Biochemist: The target is the FKBP-type domain of the human peptidyl-prolyl isomerase FKBP4: GAIVEVALEGYYKDKLFDQRELRFEIGEGENLDLPYGLERAIQRMEKGEHSIVYLKPSYAFGSVGKEKFQIPPNAELKYELHLKSFE

The starting design is a 79-residue minibinder: GSNKPRYRLMDADSGELLKNELIAQGMSEDEAEDAVFDFYDRYMHAAIAQGVDFDEAFERADAEAERIAKELEERRKAQ

Co-folded model of the target and the binder:
């Protein structure tokens, strides 16, 4: 998969739970605690794009949630993204 | 040109209904997906500009996407 560099801010109910600048291979985001839907959104972005991505639960952390981030089951998430590079 | 971010929705339900109906109308998958993203982007910017809360704006956009998809389906099947 492509190698991407992104700046991200993840929100649950307007509360910031994740703020990172990452460089990773598409397909490997789960190992970085990124929801599947976020990778799908990144693949549709253009280099340099700023986007606000809204993830319904099935595209977020689903019925399991993510304890590390204190995200309960069936949570909707918002991410603010800046796609810095796409190789 | 605006520096405003694009709004993107990842949804298994409402957005997919509209996308699939646009494909049934003759759009390619890529064109349909872009049209759905553009719909949400325009809808969200308009709603936020009117002071609508972010989560409420997405709920309204979801409802409108579903309404449009069903209306297009009904018109297509009535042909």
């Amino acid at each position: 998969g492509a190698i991407v560099e992104v700046a991200l801010e993840g929100y649950y109910k307007d509360k910031l739970f994740d703020q990172r600048e990452l460089r990773f291979e598409i397909g490997e985001g789960e190992n970085l605690d990124l929801p599947y839907g976020l990778e799908r959104a990144i693949q549709r972005m253009e280099k340099g794009e700023h986007s606000i991505v809204y993830l319904k639960p099935s595209y977020a952390f689903g019925s399991v949630g993510k304890e590390k981030f204190q995200i309960p089951p069936n949570a909707e998430l918002k991410y603010e993204l800046h796609l810095k590079s796409f190789e | 040109g605006s520096n405003k971010p694009r709004y993107r929705l990842m949804d298994a339900d409402s957005g997919e209904l509209l996308k699939n109906e646009l494909i049934a109308q003759g759009m390619s998958e890529d064109e349909a997906e872009d049209a759905v993203f553009d719909f949400y982007d325009r809808y969200m910017h308009a709603a936020i500009a009117q002071g609508v809360d972010f989560d409420e704006a997405f709920e309204r956009a979801d409802a409108e996407a579903e309404r449009i998809a069903k209306e297009l389906e009904e018109r297509r099947k009535a042909q």

Where do they meet?

Structural biologist: The structures and binding effects here are all computed, not measured. Binder residues 6 to 10 form a strand whose backbone pairs with target His50, Ile52, Tyr54 and Lys56. Binder Met10 rests among target Arg40, Ala41, Leu55 and Tyr59. The binder's second helix brings acidic side chains to target Arg44, and its third covers target Tyr54.

Biochemist: Each step makes substitutions in the template, the best binder so far. What does Lys4Arg/Pro5Ile/Asp11Gly do?

Structural biologist: It is predicted to bind more tightly and becomes the template. In the loops flanking the binder's strand, Arg4 now grazes target His50, Ile5 keeps proline's contacts with target Ser51 and Ile52, and Gly11 gives up aspartate's packing against target Lys56. Added backbone freedom may let the strand settle, though no substitution is isolated.

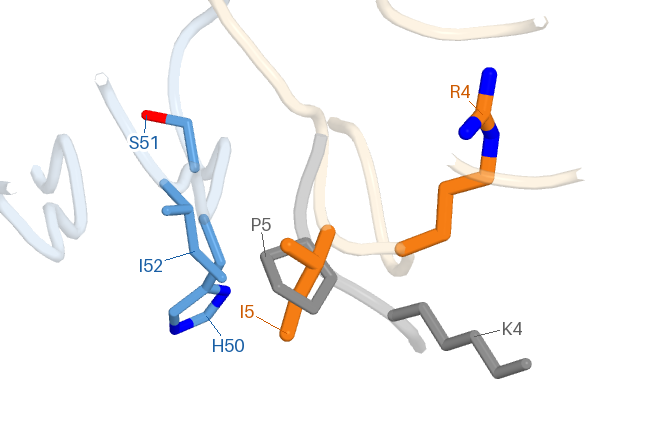
Pro5Ile and Lys4Arg by target His50, Ser51 and Ile52, with old side chains gray, new ones orange and target residues blue. The close-ups each come from a single predicted structure, whose polar contacts are dashed; the description keeps to bonds found in a majority of the models.

Biochemist: What about Tyr7Ile/Leu9Ala/Asp30Ser?

Structural biologist: It is predicted to be harmless, and the template stays. The smaller strand residues only brush target Ile52 and Tyr54, while binder Phe54 picks up target Lys78. Binder position 30 hardly reaches target Arg44 either way. Some strand packing seems dispensable.

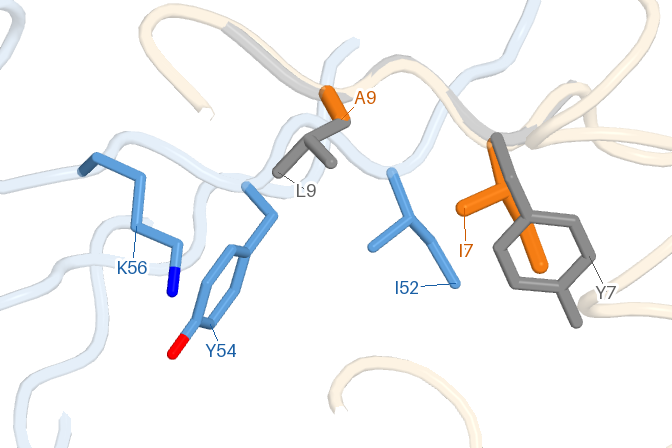
Leu9Ala and Tyr7Ile by target Ile52, Tyr54 and Lys56.

Biochemist: And Ser2Arg/Met10Trp/Glu33Gln?

Structural biologist: That is expected to hurt. No reliable bound arrangement emerges, so the new contacts are unknown. Tryptophan may crowd binder Met10's site, and glutamine lacks the charge behind binder Glu33's salt bridges to target Arg40 and Arg44.

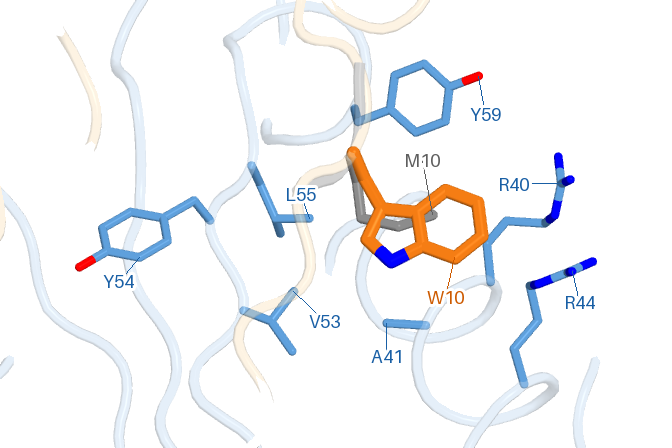
Met10Trp among target Arg40, Ala41, Leu55 and Tyr59.

Biochemist: How does Ser2Gln/Tyr7Leu/Met10Phe fare?

Structural biologist: It is predicted to bind more weakly. Binder Gln2 makes no lasting contact, Leu7 still meets target Ile52, and Phe10 keeps methionine's partners while adding target Val53. The contacts don't explain the loss, although a rigid ring may fit less comfortably than a flexible chain.

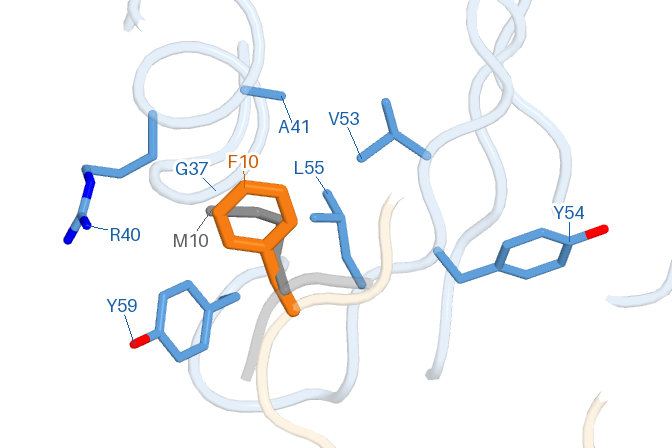
Met10Phe among target Ala41, Val53, Leu55 and Tyr59.

Biochemist: What comes of Ala12Ser/Lys19Met/Phe54Ile?

Structural biologist: It is predicted to bind much more tightly and is the new template. On the binder's third helix, Ile54 keeps phenylalanine's contact with target Tyr54 but drops target Ile52. Binder Ser12 touches target Lys56 more lightly than alanine, and binder position 19 has no stable partner before or after. None of this accounts for so large a gain.

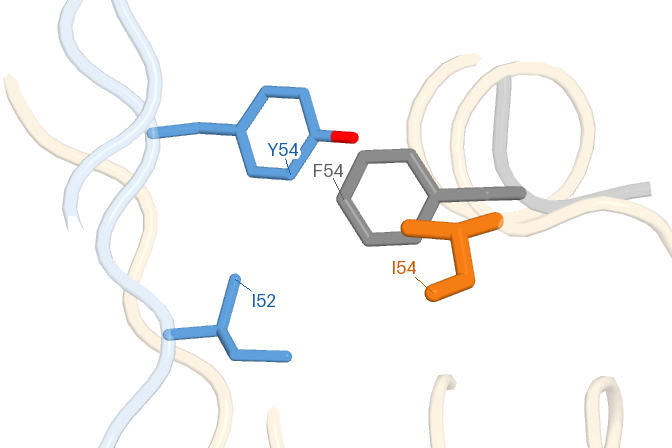
Phe54Ile beside target Ile52 and Tyr54.

Biochemist: And Ile5Lys/Gly11Ala/Ser14Asp?

Structural biologist: That is predicted to be very harmful. Binder Lys5 trades packing on target Ser51 for a salt bridge with target Glu80, Ala11 leans on target Tyr59, and Asp14 stays clear. Binder Met10 loses its backbone hydrogen bond to target Lys56, suggesting that the end of the strand is disturbed.

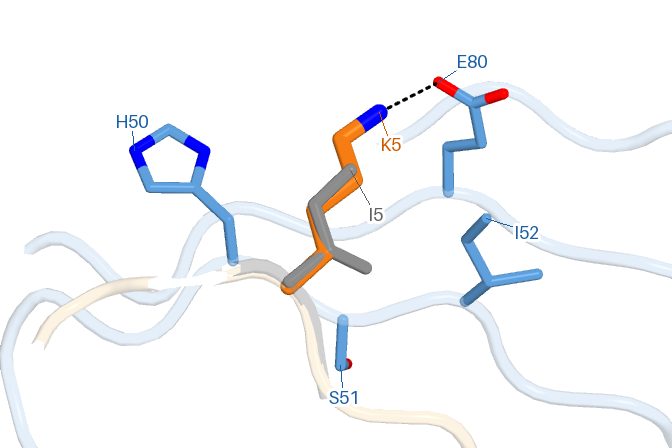
Ile5Lys near target His50, Ser51, Ile52 and Glu80.

Biochemist: What does Gly11Asp/Met19Lys/Val52Glu do?

Structural biologist: It is expected to hurt badly. Binder Asp11 hydrogen-bonds to target Ser58 and packs where glycine only skims, Lys19 grazes target Tyr59, and Glu52 finds no partner. Meanwhile, binder Arg8 loses its packing against target Met45 and Val53. The new loop contacts may come at the strand's expense.

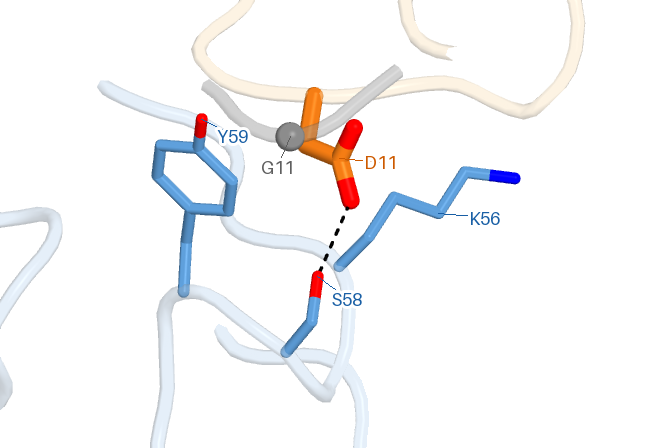
Gly11Asp by target Lys56, Ser58 and Tyr59.

Biochemist: How about Tyr7Met/Met10Asn/Glu16Val?

Structural biologist: This design is predicted to bind far more weakly, and its placement is uncertain. Asparagine is shorter and more polar than binder Met10, so it may forfeit the packing against target Ala41 and Leu55, but the other substitutions could contribute.

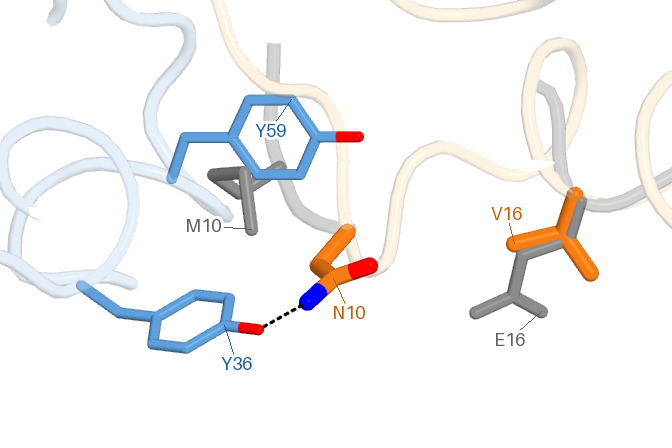
Met10Asn and Glu16Val with target Tyr36 and Tyr59, the old binder overlaid on the new pose.

Biochemist: And Arg8Asp/Leu9Tyr/Met10Ile, all on the strand?

Structural biologist: That step is predicted to be harmful. Backbone pairing survives, and binder Tyr9 adds a hydrogen bond to target Lys56. However, binder Asp8 loses arginine's salt bridge to target Glu49 and its contacts with target Arg44 and Met45, while Ile10 no longer reaches target Arg40. Those losses plausibly outweigh the gain.

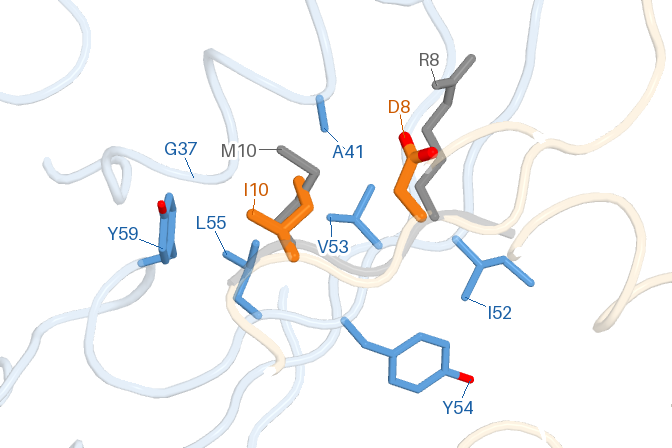
Met10Ile and Arg8Asp by target Ala41, Val53, Leu55 and Tyr59.

Biochemist: What happens with Arg4Thr/Met10Asp/Gly11Ala?

Structural biologist: It is expected to hurt greatly, and there is no trustworthy complex to inspect. Burying a charge in binder Met10's largely nonpolar site would be costly, and alanine may restrict the adjoining loop.

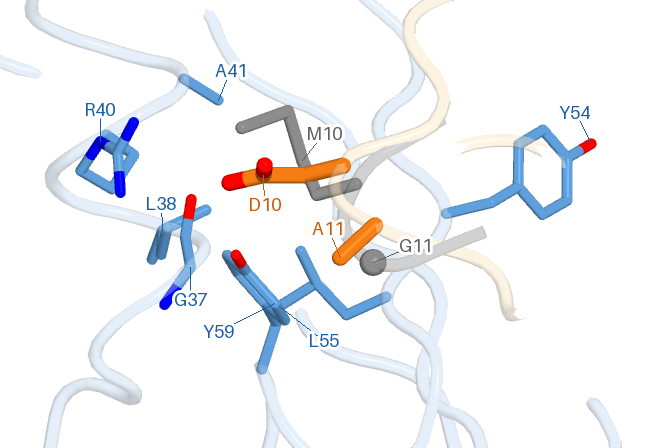
Met10Asp and Gly11Ala near target Arg40, Ala41, Leu55 and Tyr59.

Biochemist: And with Arg6Lys/Leu9Ile/Gly11Asp?

Structural biologist: It is predicted to bind more weakly. Binder Lys6 preserves arginine's contacts, Ile9 loses leucine's contact with target Lys56, and Asp11 again bonds to target Ser58. Binder Glu33 and Asp34 lose salt bridges to target Arg40 and Arg44, respectively, which a new bridge to target Lys78 may not repay.

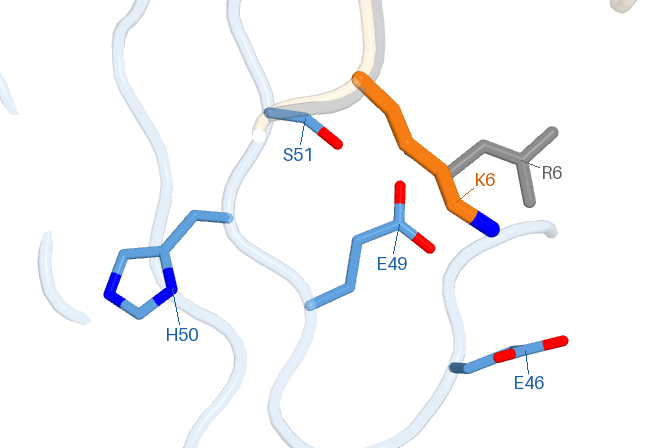
Arg6Lys by target Glu46, Glu49, His50 and Ser51.

Biochemist: What about Arg8Phe/Met10Ser/Phe37Tyr?

Structural biologist: It is predicted to be harmless, leaving the template in place. Binder Ser10 keeps the backbone bonds but packs only against target Tyr59. Binder Phe8 gives up the salt bridge and spreads over target Ala41, Arg44, Met45, Ser51 and Val53, perhaps compensating for the missing methionine. Binder Tyr37 stays against target Arg44.

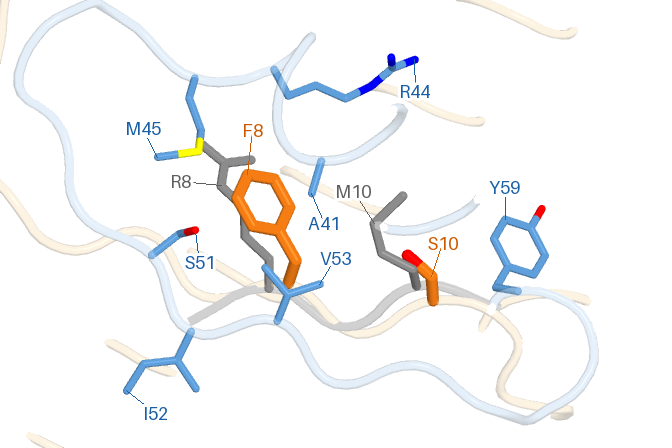
Arg8Phe and Met10Ser by target Ala41, Arg44, Met45, Val53 and Tyr59.

Biochemist: How does Gly1Asn/Tyr7Phe/Ala46Glu compare?

Structural biologist: It is expected to neither help nor hurt, so the template stands. Binder Phe7 covers target Ile52 as tyrosine does, suggesting that the hydroxyl is unnecessary. Binder Asn1 and Glu46 form no persistent contacts.

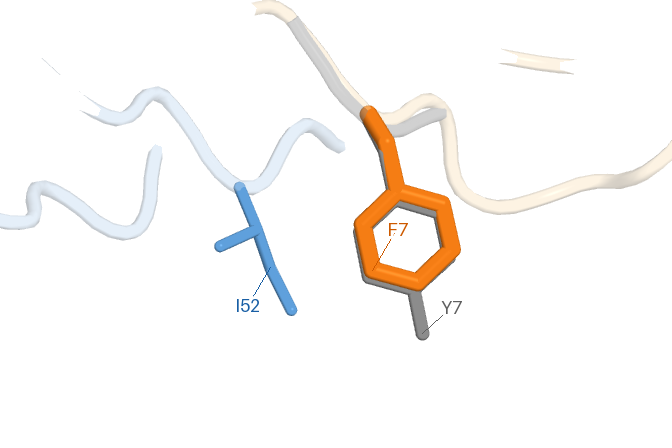
Tyr7Phe beside target Ile52.

Biochemist: And Gly11Trp/Phe37Asp/Phe58Trp?

Structural biologist: That is predicted to be very harmful. Binder Trp11 reaches target Arg40 and Tyr59, Asp37 swaps packing for a salt bridge with target Arg44, and Trp58 remains on target Tyr54. Yet binder Met10 again loses its backbone bond to target Lys56, so bulk next door may pry at the strand.

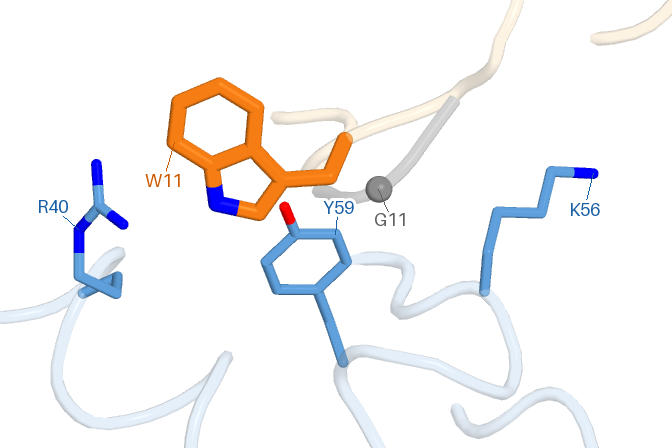
Gly11Trp near target Arg40, Lys56 and Tyr59.

Biochemist: What does Tyr7Phe/Gly15Tyr/Gln50Arg do?

Structural biologist: It is predicted to be helpful and becomes the template. On the binder's first helix, Tyr15 lies against target Tyr59, which glycine leaves untouched. Binder Phe7 keeps target Ile52, Arg50 has no regular partner, and the strand gains hydrogen bonds to target Ser51. Since Tyr7Phe also appears in a neutral step, the new aromatic contact is the likeliest contributor, though unproven.

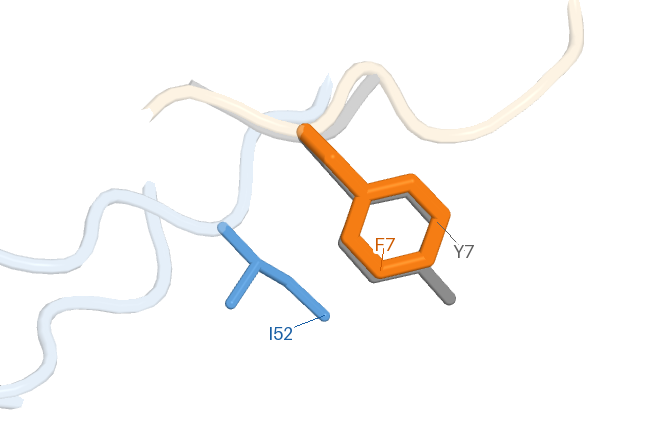
Tyr7Phe next to target Ile52.

Biochemist: How about Ile5Val/Asp34Gln/Ile54Thr?

Structural biologist: It is predicted to bind about as tightly and isn't carried forward. Binder Val5 retains isoleucine's contacts and adds target His50, while Thr54 still just skims target Tyr54. Binder Gln34 loses the salt bridge to target Arg44, but binder Glu33 takes it up, so neighboring acids seem able to cover for each other.

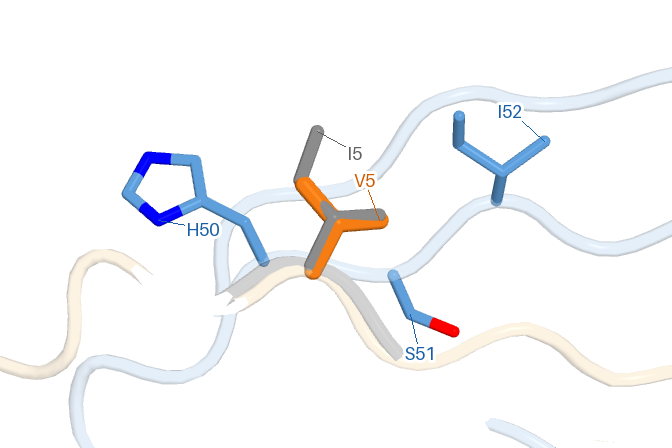
Ile5Val by target His50, Ser51 and Ile52.

Biochemist: And Leu9Glu/Gly11Phe/Glu33Ser?

Structural biologist: That is expected to hurt severely, and the binder cannot be placed with confidence. It puts a charge where binder Leu9 meets target Tyr54, adds bulk to the loop and removes an acid paired with target Arg40. Any of these could matter.

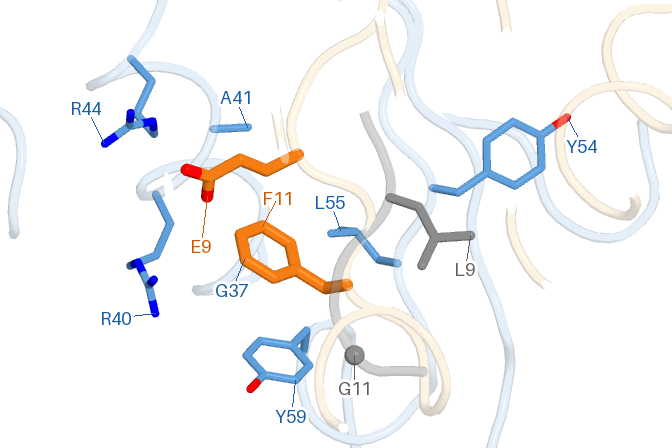
Gly11Phe and Leu9Glu near target Arg40, Tyr54, Leu55 and Tyr59.

Biochemist: What about Ser2Arg/Tyr15Trp/Phe58Tyr?

Structural biologist: It is predicted to bind more weakly. Binder Trp15 and Tyr58 keep target Tyr59 and Tyr54, respectively, while Arg2 loses a faint contact with target Glu46. Binder Glu16 no longer hydrogen-bonds to target Tyr59, perhaps because of the larger ring nearby, but the contacts give no firm explanation.

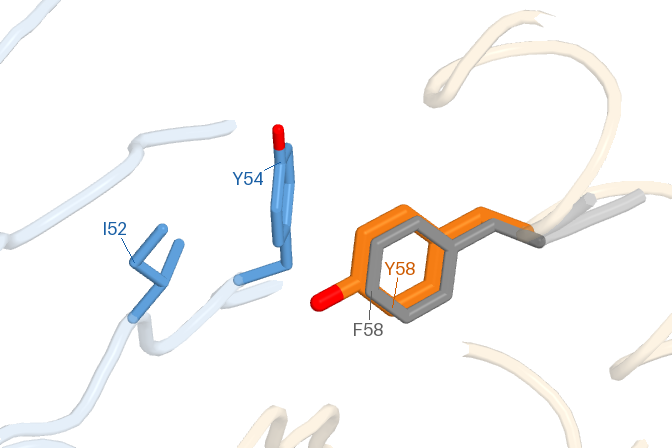
Phe58Tyr beside target Ile52 and Tyr54.

Biochemist: Which design is best overall?

Structural biologist: The one carrying Lys4Arg/Pro5Ile/Asp11Gly, Ala12Ser/Lys19Met/Phe54Ile and Tyr7Phe/Gly15Tyr/Gln50Arg. It is predicted to bind much more tightly than the starting design, with a confidently modelled interface. Its sequence is: GSNRIRFRLMGSDSYELLMNELIAQGMSEDEAEDAVFDFYDRYMHAAIARGVDIDEAFERADAEAERIAKELEERRKAQ

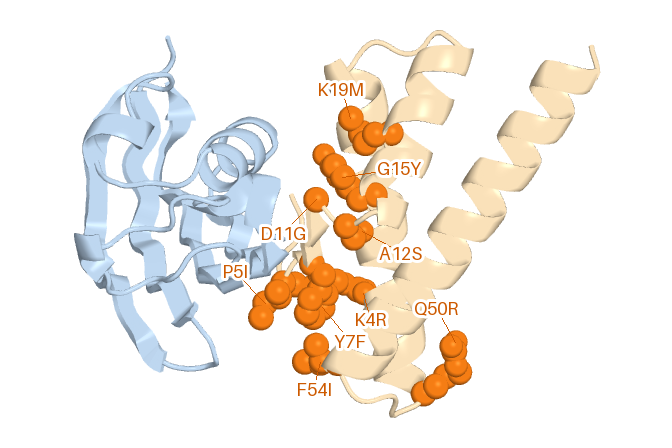
The whole final complex, with the target pale blue, the binder pale orange and side chains differing from the start as orange spheres.

Biochemist: So what does this target want from a binder?

Structural biologist: The predictions favor a strand at binder positions 6 to 10 paired with the target's backbone from His50 to Lys56. On the binder, they favor isoleucine or valine at 5 against target Ile52, arginine at 8 reaching target Glu49, flexible methionine at 10 against target Leu55, and glycine at 11. Around that strand, they favor binder Tyr15 on target Tyr59, binder Phe58 on target Tyr54, and second-helix acids facing target Arg40 and Arg44. Binder positions 7 and 54 tolerate smaller side chains.

They argue against replacing binder Gly11, since every such step is expected to hurt, even when it adds contacts. The same holds for binder Met10, except for serine accompanied by Phe8 and Tyr37. Because the substitutions come in groups, each of these preferences remains an inference.